# Mutating a nanobody against the dioxygenase AlkB

A lone phenylalanine sits among the leucines and isoleucines of a binding site on AlkB, an alpha-ketoglutarate-dependent dioxygenase from Bacteroidota. The site consists mostly of β-strands, with glutamates and lysines alongside its nonpolar residues. The binder is a nanobody of 126 residues.

Target sequence: MLSGRLNYYRDGNDSVAWHSDKDTIPGLKTEIASVSLGQERNFDFRNKDDHKQQYSIKSEHGSLLLMKPDLQKYWEHRIAKSARPMQARINLTFRKVIV

Starting nanobody: QVQLVESGGGSVQAGGSLRLSCAASGNTSSILLVGWFRQAPGKEREGVAALLRSIGLTYYADSVKGRFTVSLDNAKNTVYLQMNSLKPEDTALYYCAAILDSIYVRPLNRRYYDYWGQGTQVTVSA

Predicted starting complex, target first:
């Protein structure tokens, strides 16, 4: 069965530090679908071996971010704190183990 | 390469129902999302509904929520749009579209879709 998680970001002070998601089952790949609702936030990626390689995507309201297993192997991701006035954001994350 | 063919359009009176079909052929196992779009005369093509094939996640435009349902029949490689409680403002040419690969999409934004069908006309009379 797929697993789902809801994350609530009240304002810019709520954040997630740099990380990679671990495999749900060791040896089996996991695909992640991330649904964003409300306040857009920058979703940052950086290469694990070269932190100067960074990219950002705006997680707009109603958008879908698809993270394939190779992304978790080579990249970290985060949502940085922001001092700018921001509204609330909800993120729904669905994980599917790929056989 | 994916080909999409819509069918099921027609004329109905307001309050009626229609079911559109989008038959996919070619490299169908690579399809990530299927979307339904519509274009009324004098308007831009707008997103109506979309379905993420891997987990069945669906998106709907506010104007059709509760009236339209998108679904998938994997065995037939066919996506359906069930349209209930039709209104004259639903009159449009309806298109099926597909995305094969992407990291970030807006499911109801036509700019993210690479493959398109020819369209099927839906006409709703008062």
């Amino acid at each position: 069965m797929l697993s789902g998680r809801l994350n609530y970001y009240r304002d810019g002070n709520d954040s997630v530090a740099w990380h990679s998601d671990k495999d749900t089952i060791p040896g089996l790949k996991t695909e992640i679908a991330s649904v964003s609702l409300g306040q857009e936030r920058n979703f940052d990626f950086r290469n694990k071996d070269d932190h100067k390689q960074q990219y950002s995507i705006k997680s707009e309201h109603g958008s879908l971010l698809l993270m394939k297993p190779d992304l978790q192997k080579y990249w970290e991701h985060r949502i940085a704190k922001s001092a700018r006035p921001m509204q609330a954001r909800i993120n729904l994350t669905f994980r599917k183990v790929i056989v | 390469q994916v080909q999409l063919v819509e069918s099921g359009g027609g004329s109905v009176q307001a309050g009626g129902s229609l079911r559109l079909s989008c038959a996919a052929s070619g490299n169908t196992s690579s399809i990530l999302l299927v979307g339904w779009f519509r274009q009324a005369p004098g308007k831009e093509r707008e997103g109506v509904a979309a379905l993420l094939r891997s987990i069945g996640l669906t998106y709907y435009a506010d104007s059709v929520k509760g009236r339209f349902t998108v679904s998938l029949d994997n065995a037939k490689n066919t996506v359906y749009l069930q349209m209930n409680s039709l209104k004259p403002e639903d009159t449009a040419l309806y298109y099926c579209a597909a995305i094969l690969d992407s990291i970030y999409v807006r499911p109801l934004n036509r700019r993210y879709y690479d493959y398109w069908g020819q369209g099927t006309q839906v006409t709703v009379s008062a």

Every structure here is modelled, so read each effect on binding as a prediction rather than a measurement. Numbering is sequential along each chain and follows no antibody scheme.

At the start, the nanobody's CDR2 loop covers that phenylalanine, target Phe94, while CDR3 pairs with the strand carrying target Leu64 and Leu66. Each variant is made from, and compared with, the best design so far, called the baseline.

## V105S

What does V105S do to binding? It is predicted to impair it. In CDR3, Val105 pairs its backbone with target Leu64 and rests against that residue. Serine could keep the backbone bond, yet the variant has no reliable pose, suggesting that the nonpolar contact matters too.

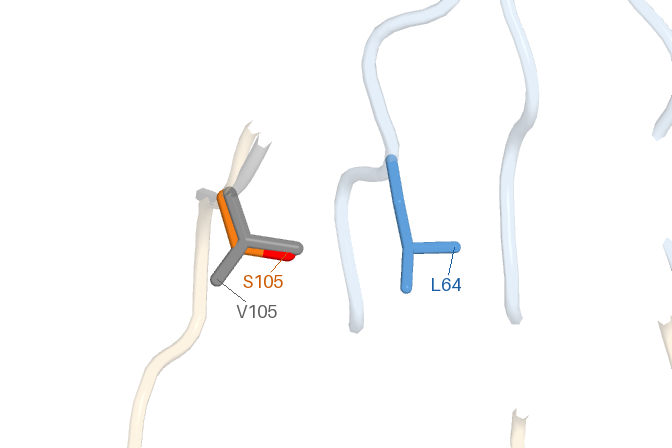
V105S beside target Leu64, with the old side chain in gray, the new one in orange and the target in blue. Only one of the repeated predictions is pictured each time, with dashes for its possible hydrogen bonds; the text goes by what most predictions agree on, which may be fewer bonds.

## I55T

Should I55T count as a gain in binding? No, the prediction is a loss. Binder Ile55 nestles against target Leu2, Phe94 and Lys96. With threonine, the nanobody cannot be placed with confidence. A smaller, more polar side chain probably covers this patch poorly.

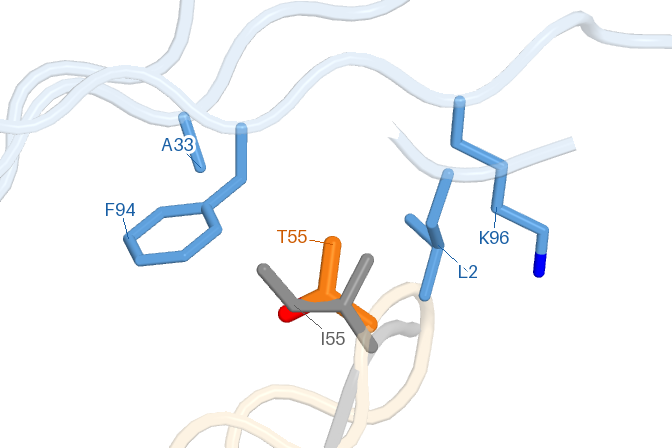
I55T with target Leu2, Ala33, Phe94 and Lys96.

## L52W

Is L52W a favourable change? No, it is predicted to be strongly unfavourable. Leu52, in CDR2, lies against target Leu64 and Leu66. Tryptophan is also hydrophobic but may be too bulky here, although no dependable pose emerges to confirm this.

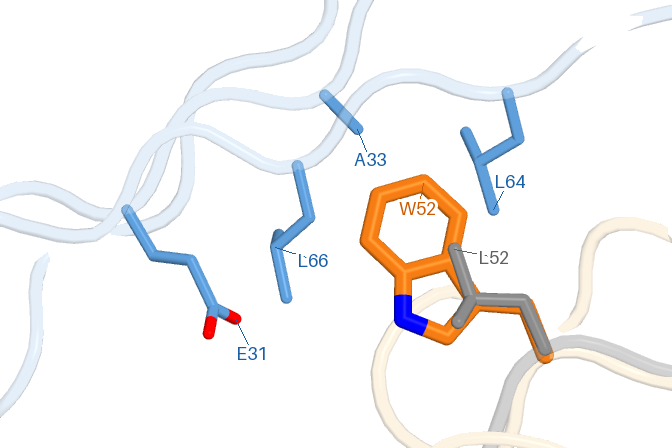
L52W with target Glu31, Ala33, Leu64 and Leu66.

## Y59S

Is Y59S a help, a hindrance or neither? Neither, really: predicted binding is about the same. Tyr59, in CDR2, only grazes target Val35, Gly62, Ser63 and Leu64, and serine makes no lasting contact. There seems to be little to lose, and the baseline keeps its tyrosine.

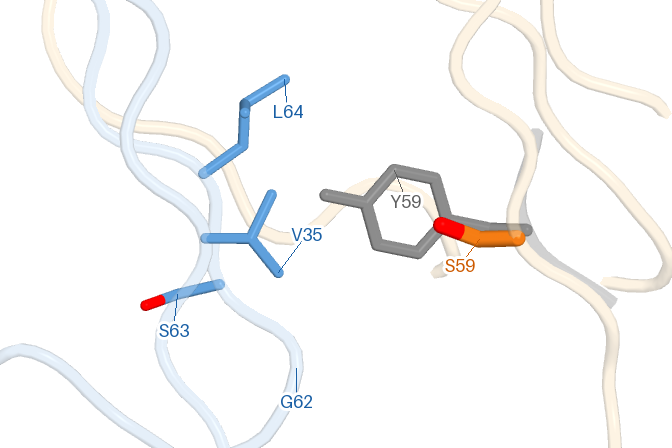
Y59S with target Val35, Gly62, Ser63 and Leu64.

## Y59I

How does Y59I affect binding? It leaves predicted binding essentially unchanged and is not kept. Isoleucine might suit the nearby target Val35 and Leu64, but it replaces the tyrosine's light touch with no persistent contact.

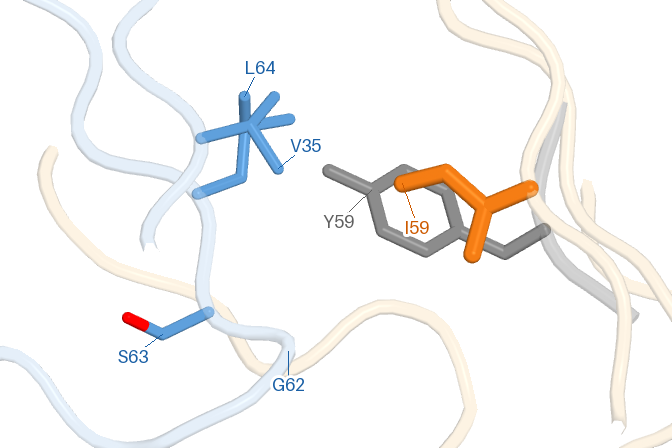
Y59I near target Val35, Gly62, Ser63 and Leu64.

## L33P and Y104F

Do L33P and Y104F together gain binding? No, they are predicted to lose it. Leu33, in CDR1, merely brushes target Leu64. Binder Tyr104 lies against target Ile57, Lys58 and Ser63, and hydrogen-bonds to Glu60, Ser63 and the backbone of Lys58 and Glu60.

The variant's pose is uncertain. Phenylalanine lacks the hydrogen-bonding hydroxyl, while proline may distort CDR1, so either mutation could be responsible.

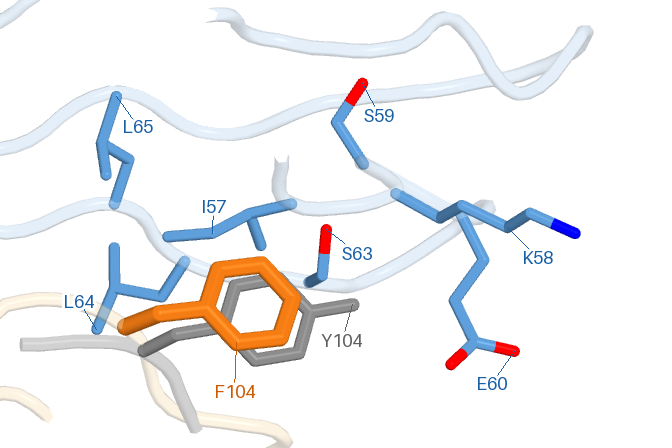
Y104F with target Ile57, Lys58, Glu60 and Ser63.

## P107N

Would P107N be favourable for binding? No, the computed effect is very unfavourable. Pro107, in CDR3, leans on target Leu64, and the asparagine variant finds no convincing pose. Exchanging a nonpolar ring for a small polar amide plausibly costs useful packing.

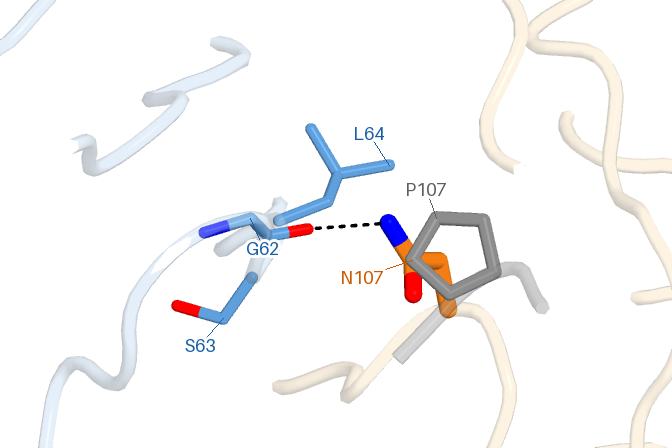
P107N with target Gly62, Ser63 and Leu64.

## Y59I and R106S

What is the verdict on Y59I with R106S? A hindrance, by prediction. Binder Arg106 lies along target Glu60 and forms a salt bridge that serine cannot make. The new contacts are uncertain, but since Y59I alone is neutral at its peripheral position, R106S is the likelier cause.

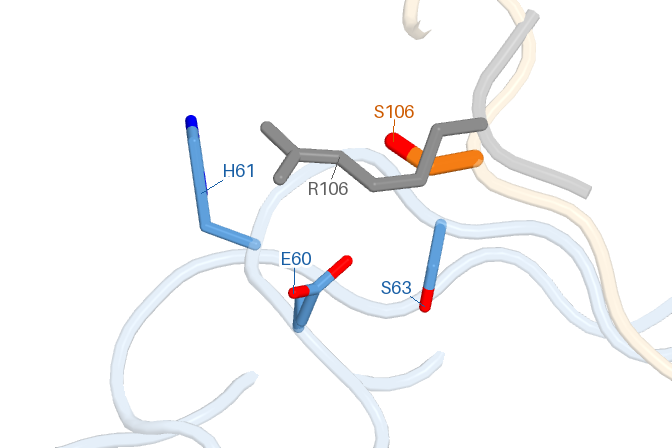
R106S with target Glu60, His61 and Ser63.

## S54Y

What does S54Y do to binding? It is expected to impair it severely. Ser54, in CDR2, makes a backbone hydrogen bond to target Lys96. A rigid aromatic ring may be hard to accommodate here, but without a trustworthy pose for the variant, that remains a guess.

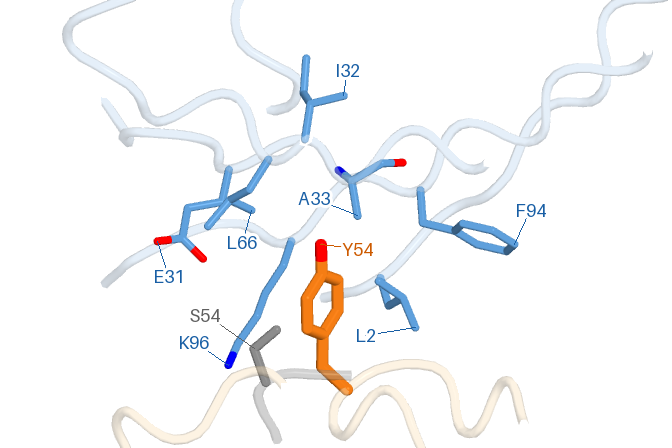
S54Y with target Leu2, Glu31, Phe94 and Lys96.

## L52W and D101T

Is L52W with D101T a gain-of-binding variant? No, it shows a large predicted loss. Tryptophan again replaces the leucine beside target Leu64 and Leu66, and threonine removes the charge that pairs binder Asp101 with target Lys68. No clear pose results. L52W is very damaging alone, so the cost of D101T cannot be separated out.

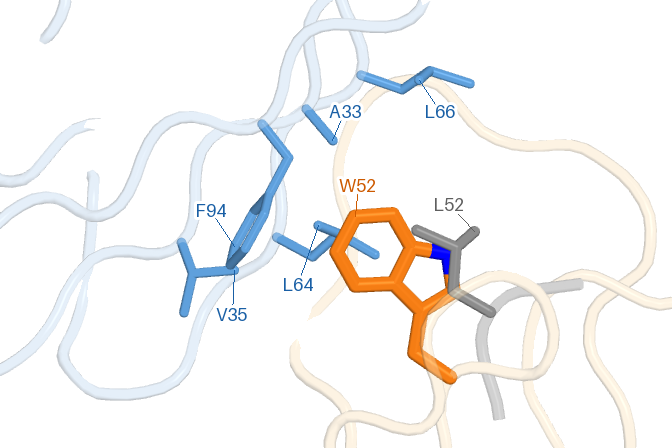
L52W with target Ala33, Val35, Leu64, Leu66 and Phe94.

## Y59L

Is Y59L favourable? It is predicted to be neutral, neither favourable nor harmful. Where binder Tyr59 skims the target, leucine finds no stable contact, just like serine and isoleucine. The starting nanobody remains the baseline.

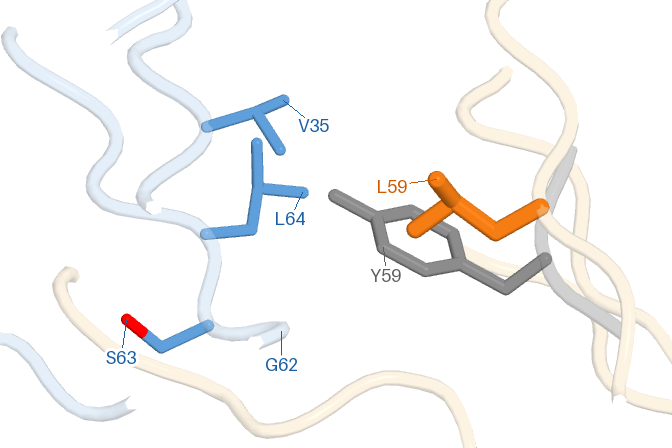
Y59L beside target Val35, Gly62, Ser63 and Leu64.

## I55F and I103L

Do I55F and I103L help, hinder or do neither? They help predicted binding, and both enter the baseline. Binder Phe55 keeps the isoleucine's contacts with target Leu2, Phe94 and Lys96, and adds Glu31, Ile32, Ala33, Leu66 and Arg95. In CDR3, Leu103 retains the backbone pairing with target Leu66 and now also touches Leu65.

Fuller nonpolar packing probably outweighs a hydrogen bond lost between binder Tyr104 and target Ser63, though neither mutation can be credited alone.

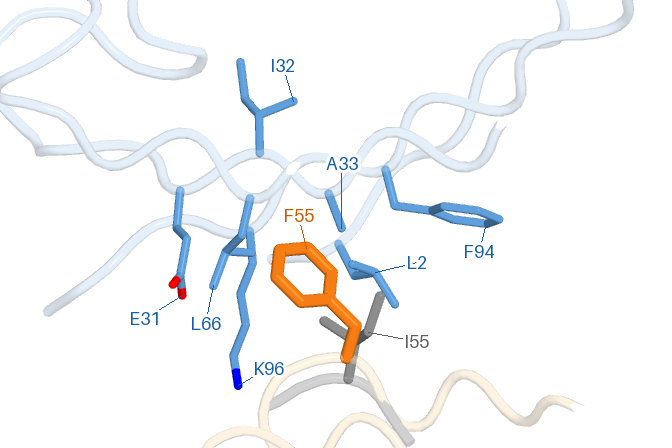
I55F with target Leu2, Glu31, Ile32, Ala33, Leu66, Phe94 and Lys96.

## S54R and P107Y

What do S54R and P107Y do to binding? They are predicted to enhance it, and both are carried forward. Binder Arg54 keeps the backbone bond to target Lys96 and adds a salt bridge to Glu31, although it approaches the like charge of Lys68. Binder Pro107 touches target Ser63 and Leu64 in the baseline, whereas Tyr107 lies against Gly62 and Ser63 and bonds backbone to backbone with Gly62.

Unlike proline, tyrosine has a backbone NH to donate, which may extend the strand pairing. Either mutation could drive the gain, which comes despite binder Arg106 losing its salt bridge to target Glu60.

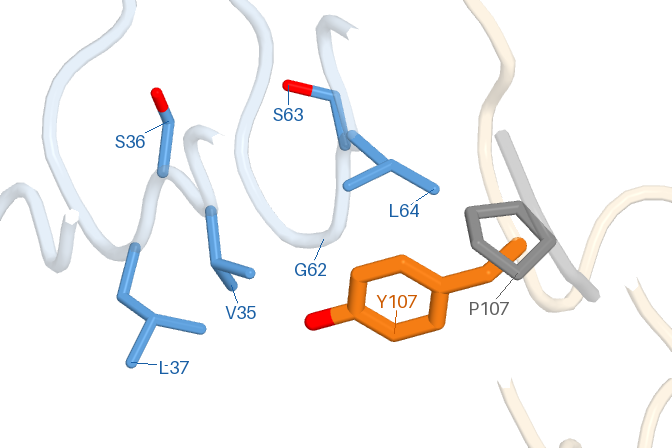
P107Y with target Val35, Gly62, Ser63 and Leu64.

## R54Q and L57Y

Should R54Q with L57Y be considered a gain? No, modelled binding falls sharply. Binder Gln54 touches and hydrogen-bonds to target Lys96 but gives up the salt bridge to Glu31. Binder Leu57 contacts target Phe94, and tyrosine there also reaches Val35 and Leu92.

Other contacts appear at target Leu37 and Leu64, but binder Phe55 loses touch with target Glu31, Ile32 and Leu66. The missing charge pair and the disturbed seating of that ring are both plausible causes.

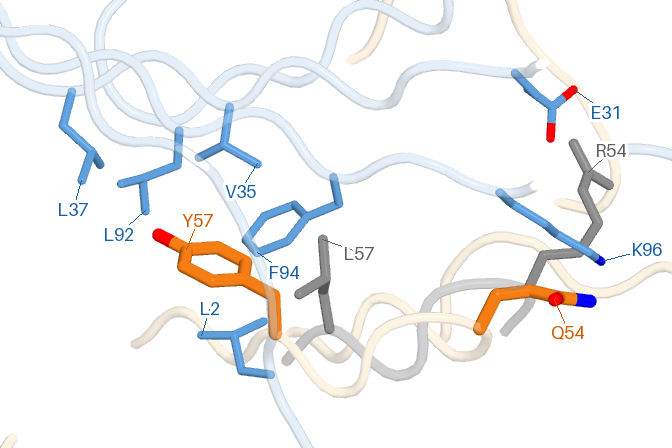
R54Q and L57Y with target Glu31, Val35, Leu92, Phe94 and Lys96.

## Y59W

Is Y59W a favourable change? Yes, it is predicted to be favourable, and it joins the baseline. By now binder Tyr59 rests on target Val35, which tryptophan only brushes, so the local contacts do not explain the gain. The salt bridge between binder Arg106 and target Glu60 returns, which may point to an indirect effect.

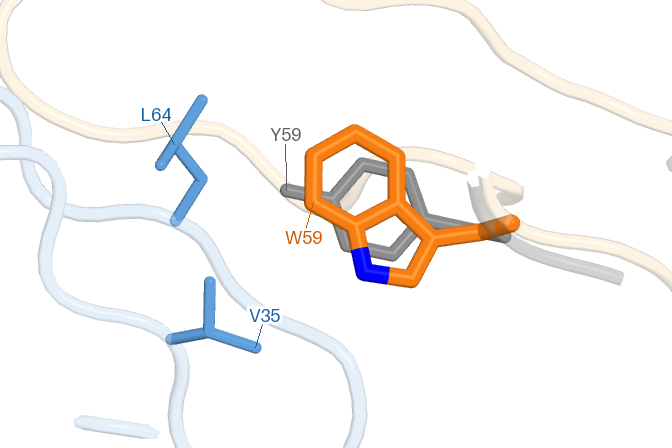
Y59W with target Val35 and Leu64.

## F55R and Y104R

Are F55R and Y104R a help, a hindrance or neither? A major hindrance to predicted binding. Binder Phe55 fills the patch around target Phe94, while binder Tyr104 touches target Ile57, Ser63 and Leu65 and hydrogen-bonds to Lys58 and Glu60. With two arginines, no credible pose remains. Positive charges probably suit these partly nonpolar, lysine-flanked surfaces poorly, though their separate effects are unknown.

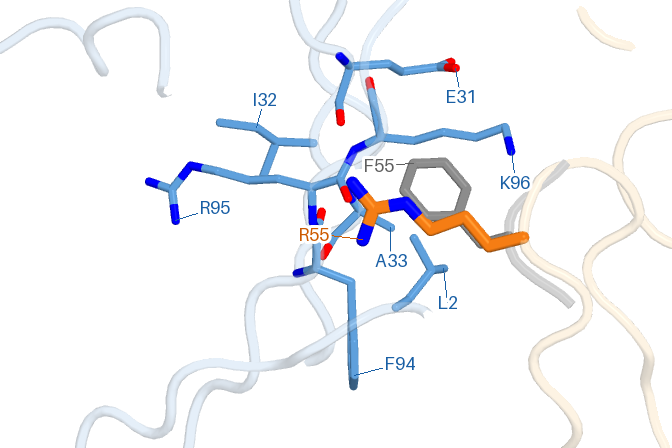
F55R, with the variant laid onto the earlier design's pose, beside target Leu2, Glu31, Phe94 and Lys96.

## D101Q and L103R

How do D101Q and L103R affect binding? They greatly impair it in the prediction. In the baseline, binder Asp101 pairs with target Lys68, and binder Leu103 touches target Ile57 and Leu65 while bonding to the backbone of Leu66.

The variant docks differently. Its Gln101 hydrogen-bonds to target Arg10, and its Arg103 meets target Tyr8, Tyr9 and Ser15 and forms a salt bridge with Asp14. These new contacts apparently do not make up for the original arrangement.

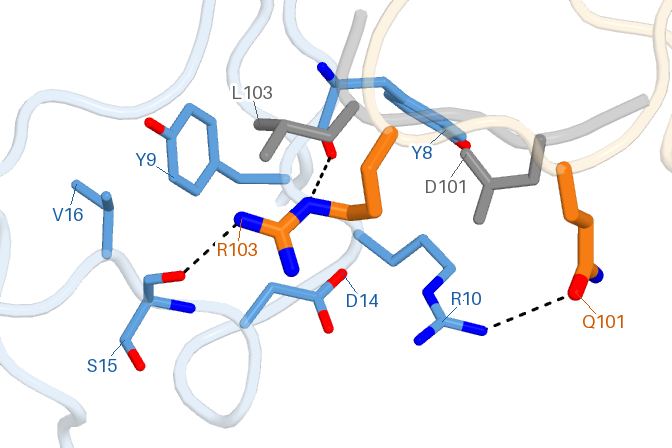
D101Q and L103R, with the old binder laid onto the new pose, beside target Tyr8, Tyr9, Arg10 and Asp14.

## D101V and Y107F

Do D101V and Y107F gain binding? No, they are expected to lose it. Binder Val101 gives up the salt bridge to target Lys68 and finds no steady partner. Binder Phe107 preserves the tyrosine's contacts with target Val35, Gly62 and Ser63, including the backbone bond, and adds Leu64.

Elsewhere, binder Arg54 and Trp59 gain packing, while binder Tyr104 parts from target Leu65. The lost salt bridge is the simplest explanation, but no variant isolates it.

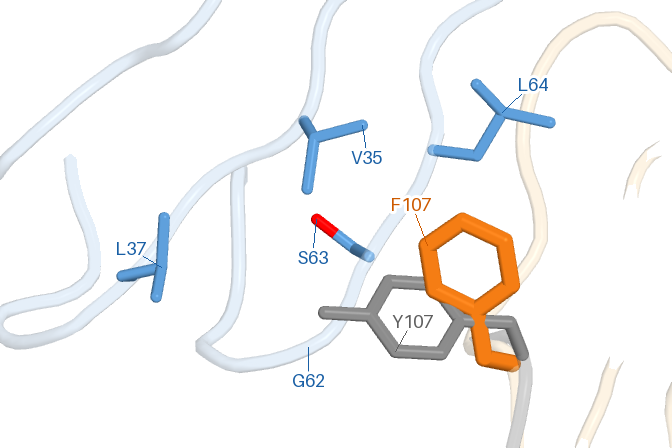
Y107F with target Val35, Leu37, Gly62, Ser63 and Leu64.

## I55F, I103L, S54R, P107Y and Y59W together

The best design overall carries these five mutations. It is predicted to bind far better than the starting nanobody, and its interface is modelled with confidence.

Final nanobody: QVQLVESGGGSVQAGGSLRLSCAASGNTSSILLVGWFRQAPGKEREGVAALLRRFGLTWYADSVKGRFTVSLDNAKNTVYLQMNSLKPEDTALYYCAAILDSLYVRYLNRRYYDYWGQGTQVTVSA

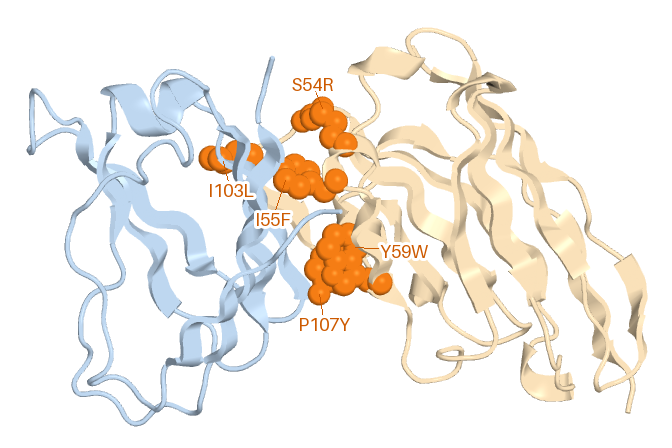
The whole final complex, with the target in pale blue, the binder in pale orange and the side chains that differ from the start as orange spheres.

Against this target, the predictions favour a CDR3 whose backbone at positions 103, 105 and 107 pairs with target Leu66, Leu64 and Gly62. The preferred side chains there pack well: leucine, valine and tyrosine, respectively. Binder Tyr104 adds both a ring and hydrogen bonds. In CDR2, the predictions favour phenylalanine at 55 against target Phe94, with moderately sized leucines at 52 and 57. Binder position 59 tolerates several side chains and does best with tryptophan, for reasons that remain unclear.

Around this core, the favoured design matches charges: binder Arg54, Asp101 and Arg106 face target Glu31, Lys68 and Glu60, although the evidence for each comes from paired mutations. The predictions argue against small polar residues at binder positions 55, 105 and 107, tryptophan at 52 and tyrosine at 54. They also disfavour the combinations that put arginine into the packing positions 55, 103 and 104.